The starting design is a nanobody that sits against a Streptomyces peptidase, using all three of its CDR loops.

Target: MTVKRYPVAPGVRLNVRSGPGTRYGIVKVLPEGVSVPVNCQTPGTWVTGTYGTTNIWDNIGNGEYVSDAYVKTGSDGYVTVRCA

Starting nanobody: QVQLVETGGGLVQPGGSLRLSCAASGFDIGRVLMGWARQVPGKGLEWVSYIDGSGYTDYQDSVKGRFTISRDNAKSTVYLQMNSLKPEDTAVYYCATNDGEIVGISNVDSWGQGTQVTVSS

A model of the two together, with the target as the first chain:
């Protein structure tokens, strides 16, 4: 199964958290101009970002979550499976 | 009260070294992005280096291989080891924190007072 990749908003370095919310610590920072794999999506903290306000968080790796507000999926909703 | 206090700046000859320290209080430095920025005369404020919650580090291209950021969580202190210093490294160096979703000068939650580094013969 091929995981679809989506671009991060242009001109930003996006923080990656250990869980789907702002209470989780920042574990790494993505460089500008990257795309991320969106393995699954889950609700979490509401964030207002480049693509609007959402509580959707994207899992991009083991223990790695970004707010969907900065990921260009082309949709306001979920584009893949919910995280388990 | 969040506080960041930089020390270790000074005057140094080209090729020399300095170690900057940033003593932090009021929060857990291991749960936020910590970094250094600098105000270069005539160029404005720019990020130099950061260290994330996992201990991953990154550097602007002009300092890679010369500067090393590190963190001691037990002492609530972030360090910047600056080697092979050049005149273009002359700046006021600021310690900074970031706890939003993106990194940028406009996203800094707290700044220190700054410490002057001058590289001159």
């Amino acid at each position: 199964m091929t995981v679809k990749r989506y671009p991060v908003a242009p001109g930003v370095r996006l923080n990656v958290r250990s869980g789907p919310g702002t209470r989780y610590g920042i574990v790494k920072v993505l460089p500008e101009g990257v795309s991320v794999p969106v393995n699954c999506q889950t609700p979490g903290t509401w964030v207002t970002g480049t693509y609007g306000t959402t509580n959707i968080w994207d899992n991009i790796g083991n223990g790695e979550y970004v707010s969907d507000a900065y990921v260009k999926t082309g949709s306001d909703g979920y584009v893949t499976v919910r995280c388990a | 009260q969040v506080q960041l206090v930089e020390t270790g700046g000074g005057l140094v000859q080209p090729g020399g070294s300095l170690r900057l320290s940033c003593a932090a209080s009021g929060f857990d430095i291991g749960r936020v992005l910590m970094g250094w920025a600098r105000q270069v005369p005539g160029k404005g404020l720019e990020w130099v280096s950061y260290i994330d919650g996992s201990g991953y580090t990154d550097y602007q291209d002009s300092v890679k291989g010369r500067f090393t950021i590190s963190r001691d969580n037990a002492k609530s202190t972030v360090y910047l080891q600056m080697n092979s210093l050049k005149p273009e490294d002359t700046a006021v160096y600021y310690c900074a924190t970031n706890d939003g979703e993106i990194v940028g000068i406009s996203n800094v939650d707290s700044w220190g007072q700054g410490t002057q580094v001058t590289v001159s013969s």

Numbering is sequential along each chain. CDR3 pairs backbone to backbone with target R13 and N15 and forms salt bridges with target R17, while CDR1 and CDR2 lie along the target's stretch from R23 to V29. Every structure, gain, loss and tie here is computed rather than measured. Each mutant changes the nanobody and is compared with the running best.

## Positions 33 and 53

Is L33->Y with G53->R worth making for tighter binding? No, predicted binding is worse. L33 in CDR1 packs against target V29, and G53 in CDR2 hydrogen-bonds to target I26 through its backbone. The mutant has no reliable pose; either larger side chain could be crowding the interface.

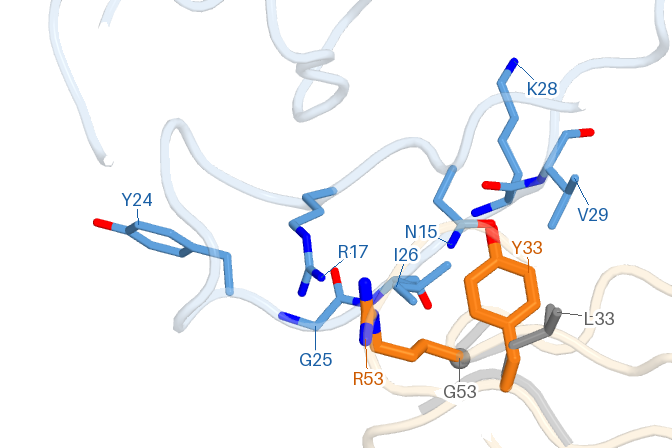
L33->Y and G53->R overlaid on the earlier pose near target I26 and V29, with old side chains gray, new ones orange and target residues blue. Each close-up shows one of several predicted models, with close polar atoms joined by dashes; the text follows the consensus of the predictions, so the two can differ.

## Position 33

Up, down or flat: what does L33->S do? Predicted binding goes down, and the pose becomes uncertain. Small, polar serine probably cannot replace leucine's hydrophobic contact with target V29.

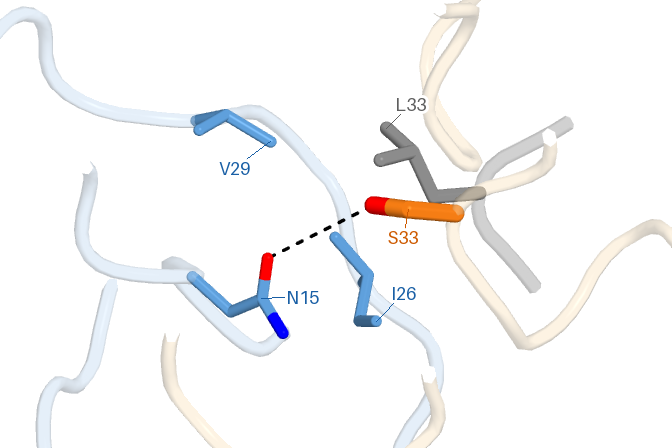
L33->S beside target I26 and V29.

## Positions 54 and 102

What happens if I introduce S54->K and I102->V? Modelled binding stays put. In CDR2, lysine trades serine's hydrogen bond to the target V27 backbone for packing on that residue. In CDR3, valine keeps target V12 and Y70 but loses L14.

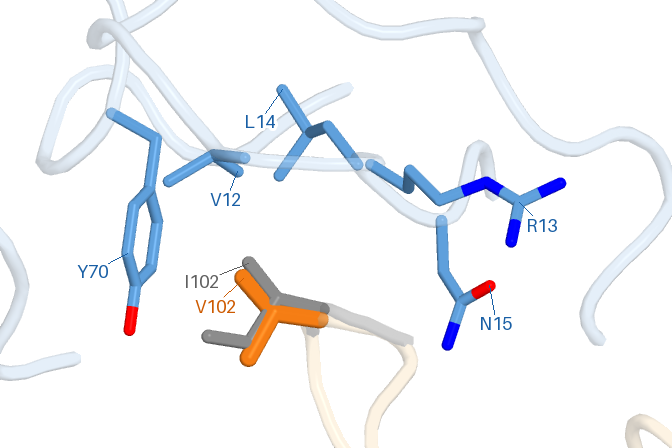
I102->V among target V12, L14 and Y70.

## Position 50

Is Y50->F worth synthesizing? No, it is expected to bind worse. Y50 in CDR2 rests on target V29, and without its hydroxyl the model finds no convincing pose. That packing contact alone doesn't explain why.

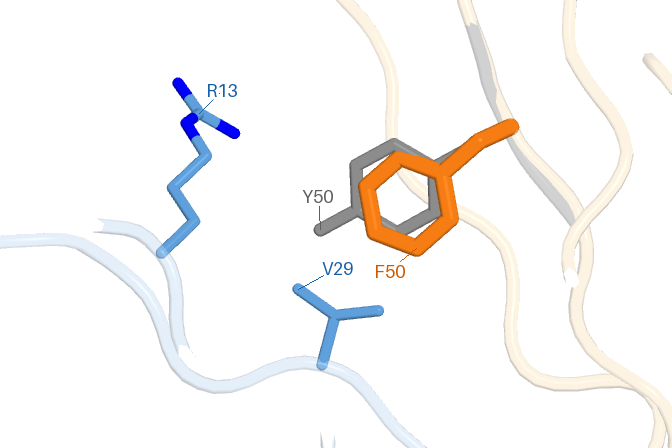
Y50->F overlaid on the earlier pose near target R13 and V29.

## Position 102

Does I102->V alone send binding up, down or nowhere? Down, in the prediction, with no dependable pose. Valine may fill the hydrophobic patch of target V12, L14 and Y70 less well, which hints that K54 compensated earlier.

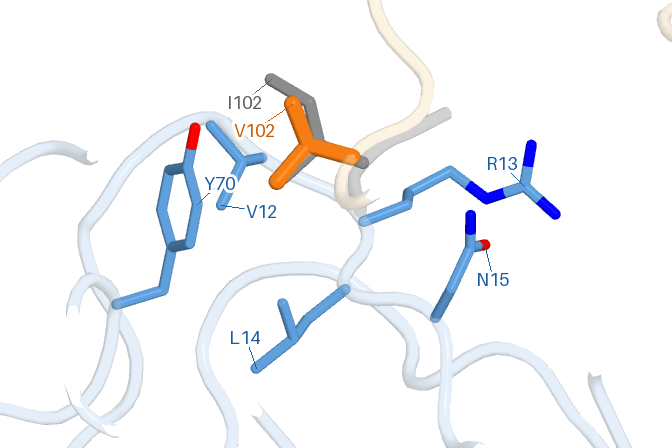
I102->V near target V12, L14 and Y70.

## Position 52

Suppose I introduce D52->E: what follows? Predicted binding increases, and this becomes the running best. In CDR2, aspartate packs on target V27 and K28; glutamate shifts to K28 and V29 and hydrogen-bonds to the V29 backbone. Nanobody S54 also gains a backbone bond with target V27. The extra reach may outweigh packing lost in CDR3.

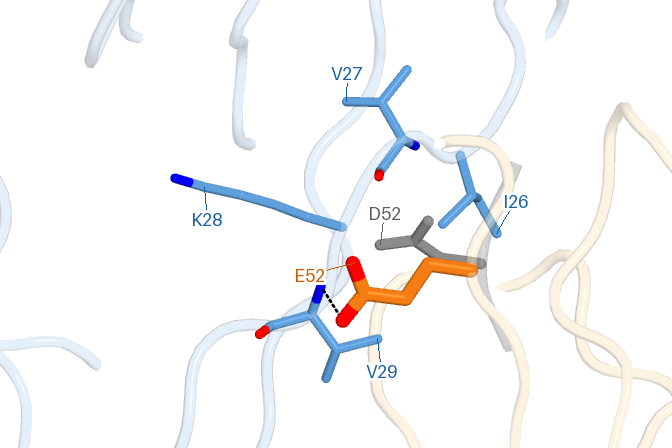
D52->E along target V27, K28 and V29.

## Positions 33 and 100

Would L33->T with G100->D be worth making? No, predicted binding is far worse, with no settled pose. Threonine offers target V29 less hydrophobic surface, while aspartate adds bulk where G100's backbone bonds to target N15 and R17. Either could be responsible.

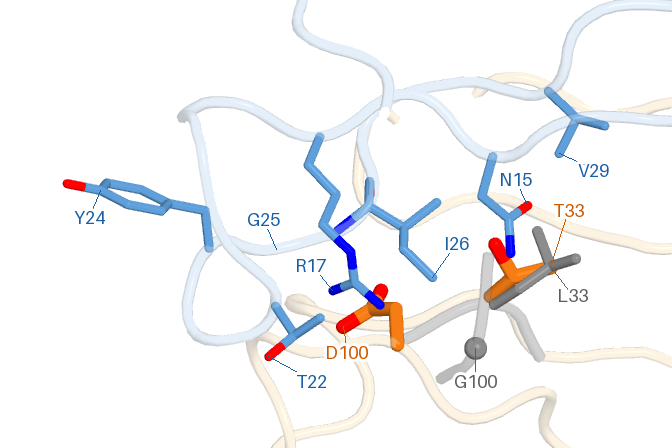
L33->T and G100->D overlaid on the earlier pose near target N15, R17 and V29.

## Position 50 with E52

Up, down or flat for Y50->F, now alongside E52? Computed binding goes down. Phenylalanine keeps target V29 and adds packing on R13, but nanobody S54 loses its backbone bond to target V27. The cost may be indirect.

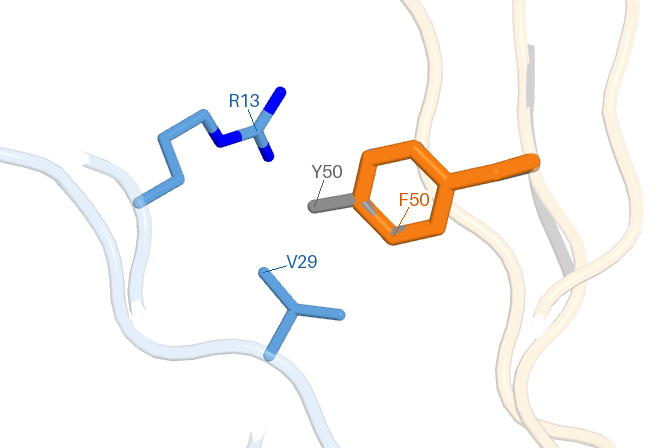
Y50->F beside target R13 and V29.

## Position 54

What if I introduce S54->R? Modelled binding increases, and the change joins E52 in the running best. Serine's hydrogen bonds to target V27 give way to packing, while arginine reaches the target G63 backbone and forms a salt bridge with E64. Its long, charged side chain seems to suit this spot, even as nanobody E52 slips from target V29 to V27.

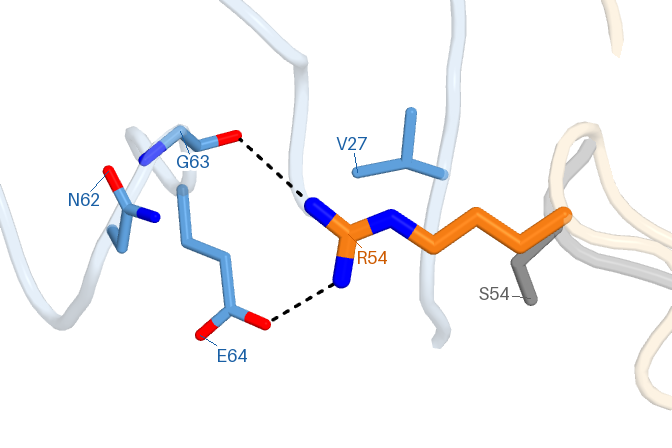
S54->R near target V27, G63 and E64.

## Position 56

Is Y56->F worth synthesizing? Probably not; predicted binding looks unchanged. Neither ring makes steady contact with the target from this CDR2 position, and Y56 stays.

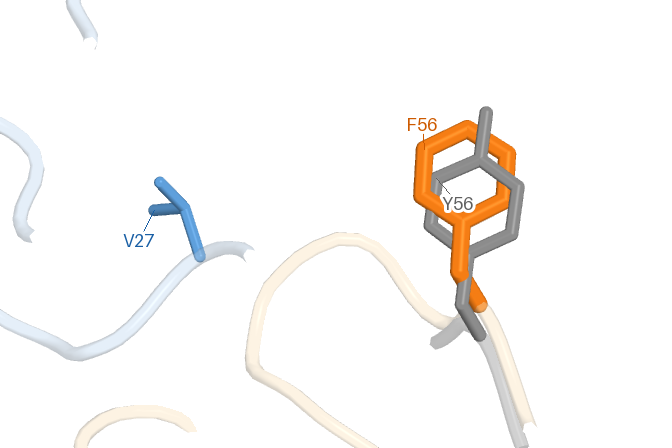
Y56->F near target V27.

## Positions 31 and 102

Which way do R31->L and I102->Y move binding? Far down, by prediction, leaving no trustworthy pose. Leucine in CDR1 cannot make arginine's side-chain hydrogen bond to the target R23 backbone, and tyrosine may be too bulky between target V12 and Y70. Their effects cannot be separated.

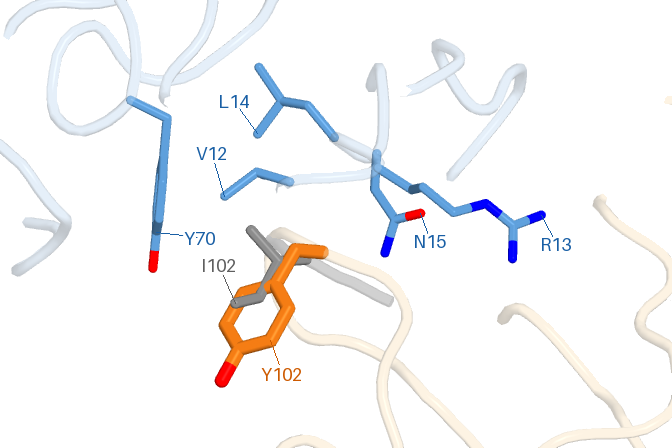
I102->Y among target V12, L14 and Y70.

## Threonine at 101

What happens if I introduce E101->T? Predicted binding drops steeply, and the pose is unresolved. E101 in CDR3 forms a salt bridge with target R17, packs on V47 and Y70, and pairs with the N15 backbone. Threonine probably lacks the necessary charge and reach.

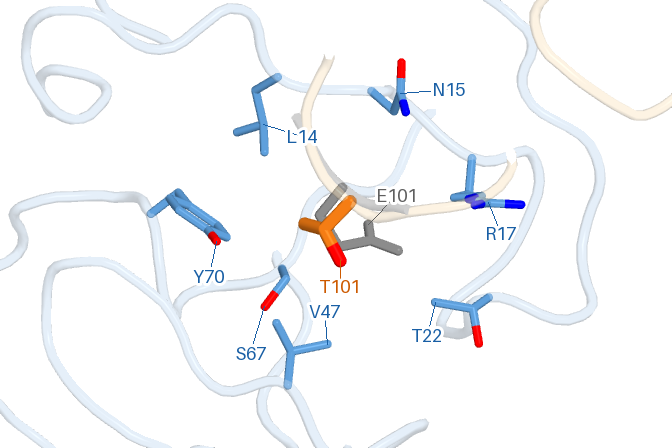
E101->T near target R17, V47 and Y70.

## Positions 32 and 99

Is V32->D with D99->M worth making? No, it is expected to bind far worse, and no clear pose emerges. V32 in CDR1 only grazes target I26, whereas D99 in CDR3 forms a salt bridge with target R17. Losing that bridge is a plausible cause, but the new charge at 32 could also hurt.

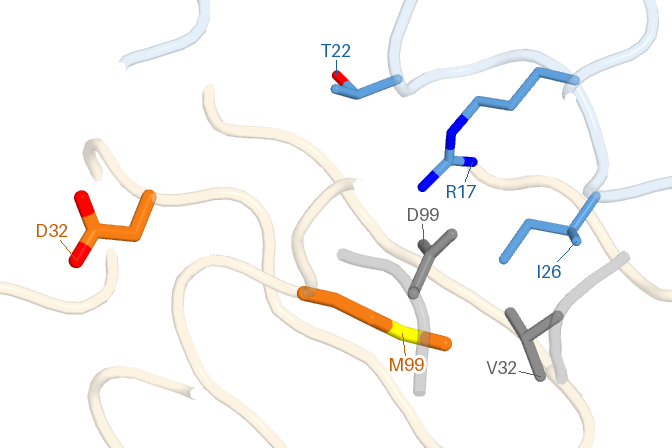
V32->D and D99->M near target R17 and I26.

## Serine at 101

Up, down or flat for E101->S? Far down in the model, without a stable pose. Like threonine, serine is short and neutral, supporting the idea that target R17 wants an acidic partner here.

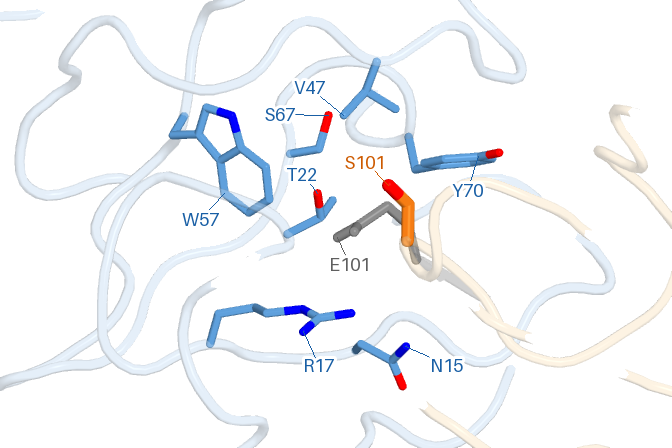
E101->S near target R17, V47 and Y70.

## Position 31

Suppose I introduce R31->Q: how does binding respond? It is predicted to decrease. Glutamine keeps the backbone bond with target I26 but loses the hydrogen bond to the R23 backbone, perhaps because it is shorter than arginine.

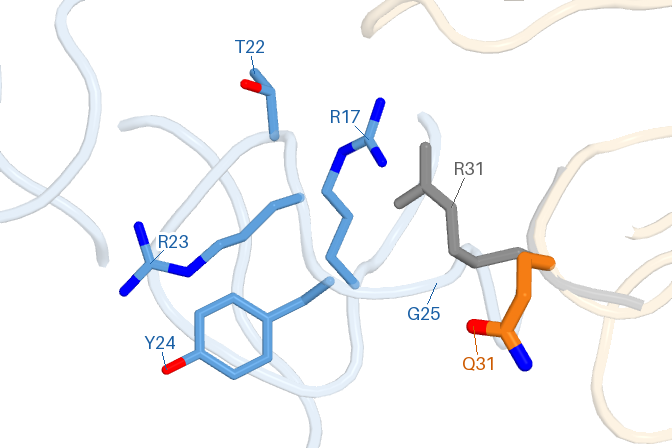
R31->Q near target T22, R23 and G25.

## Position 103

Is V103->N worth synthesizing? No, computed binding is far worse, and the pose is in doubt. V103 in CDR3 pairs with the target R13 backbone and packs on R13 and V29. A polar amide probably suits that greasy contact poorly.

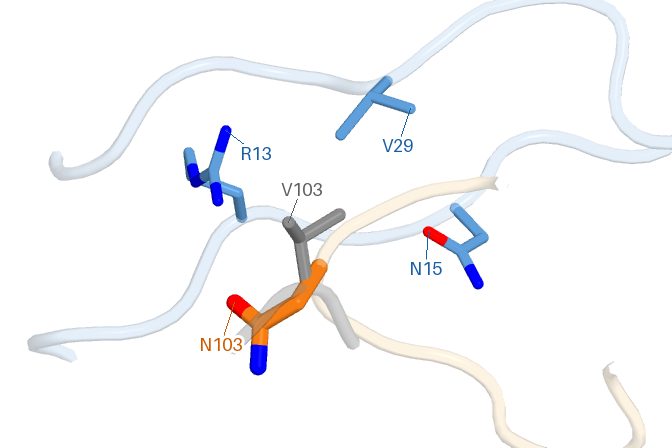
V103->N beside target R13 and V29.

## Positions 52 and 56

Do E52->A and Y56->F take binding up, down or nowhere? Far up, in the prediction, and both enter the running best. Position 52 moves from target V27 and K28 to I26 and V27, while F56 now packs on target K28 and V29. Nanobody L33 also gains target I26.

Since Y56->F alone was neutral, small alanine may make room for the ring, though E52->A is not tested alone. The gain comes despite nanobody R54 losing its salt bridge to target E64, and R31 its bond to target R23.

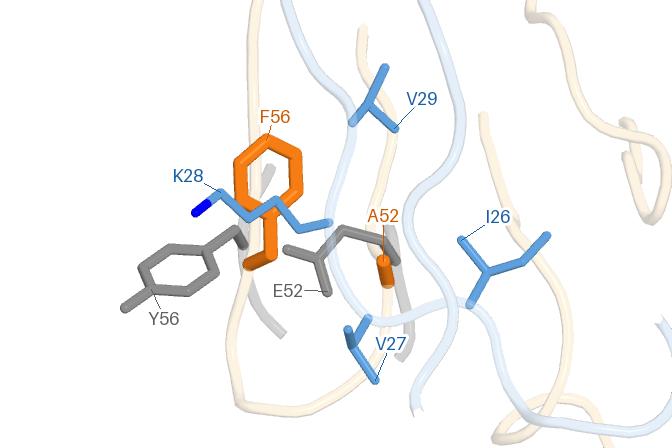
E52->A and Y56->F along target I26, V27, K28 and V29.

## Tryptophan at 50

What if I introduce Y50->W? Predicted binding stays put, so Y50 remains. Tyrosine by now hydrogen-bonds to target R13 and packs on R13 and V29. Tryptophan only brushes R13, while nanobody V103 regains packing there. The contacts don't clearly explain why tryptophan is tolerated when phenylalanine was not.

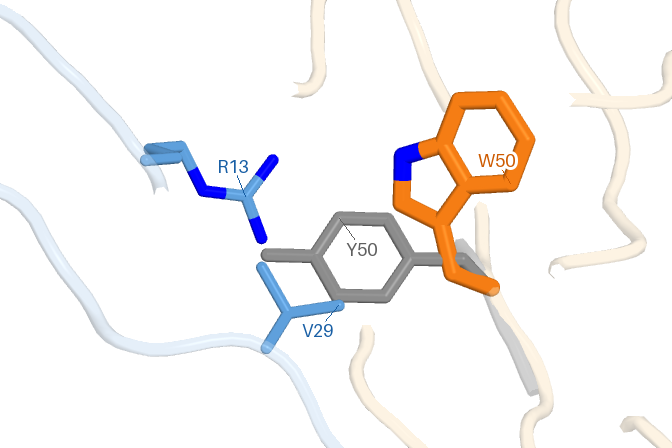
Y50->W beside target R13 and V29.

## What this target wants

The best design overall carries D52->A, S54->R and Y56->F. It has a confidently modelled interface and is predicted to bind far better than the start.

Final nanobody: QVQLVETGGGLVQPGGSLRLSCAASGFDIGRVLMGWARQVPGKGLEWVSYIAGRGFTDYQDSVKGRFTISRDNAKSTVYLQMNSLKPEDTAVYYCATNDGEIVGISNVDSWGQGTQVTVSS

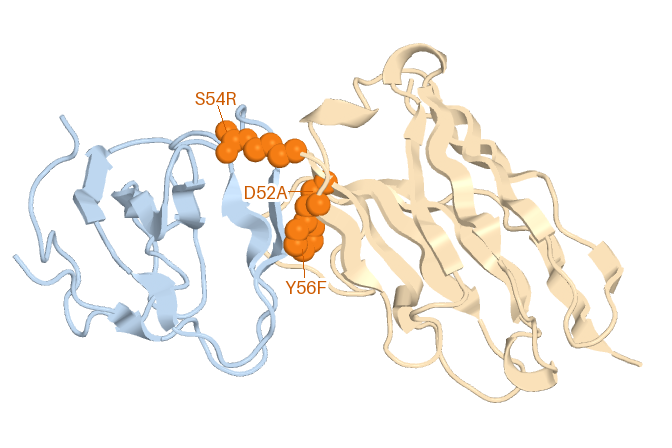
The final complex, with the target pale blue, the nanobody pale orange and side chains that differ from the start as orange spheres.

The predictions favor keeping CDR3 intact, with its backbone along target R13, N15 and R17. E101 supplies a long acidic side chain for target R17, joined by D99, and G100 sits between them, though those two were changed only in combinations. I102 provides hydrophobic packing on target V12 and Y70, and V103 on target V29.

Along target I26 to V29, they favor hydrophobic contact from nanobody L33, a small A52 paired with an aromatic F56, and tyrosine or tryptophan at 50. Long arginines suit both 31 and 54, reaching the target backbone at T22 and at N62 and G63, respectively.

The predictions argue against short neutral residues at 101, small polar ones at 33 or 103, glutamine at 31, phenylalanine at 50, and trimming I102 on its own.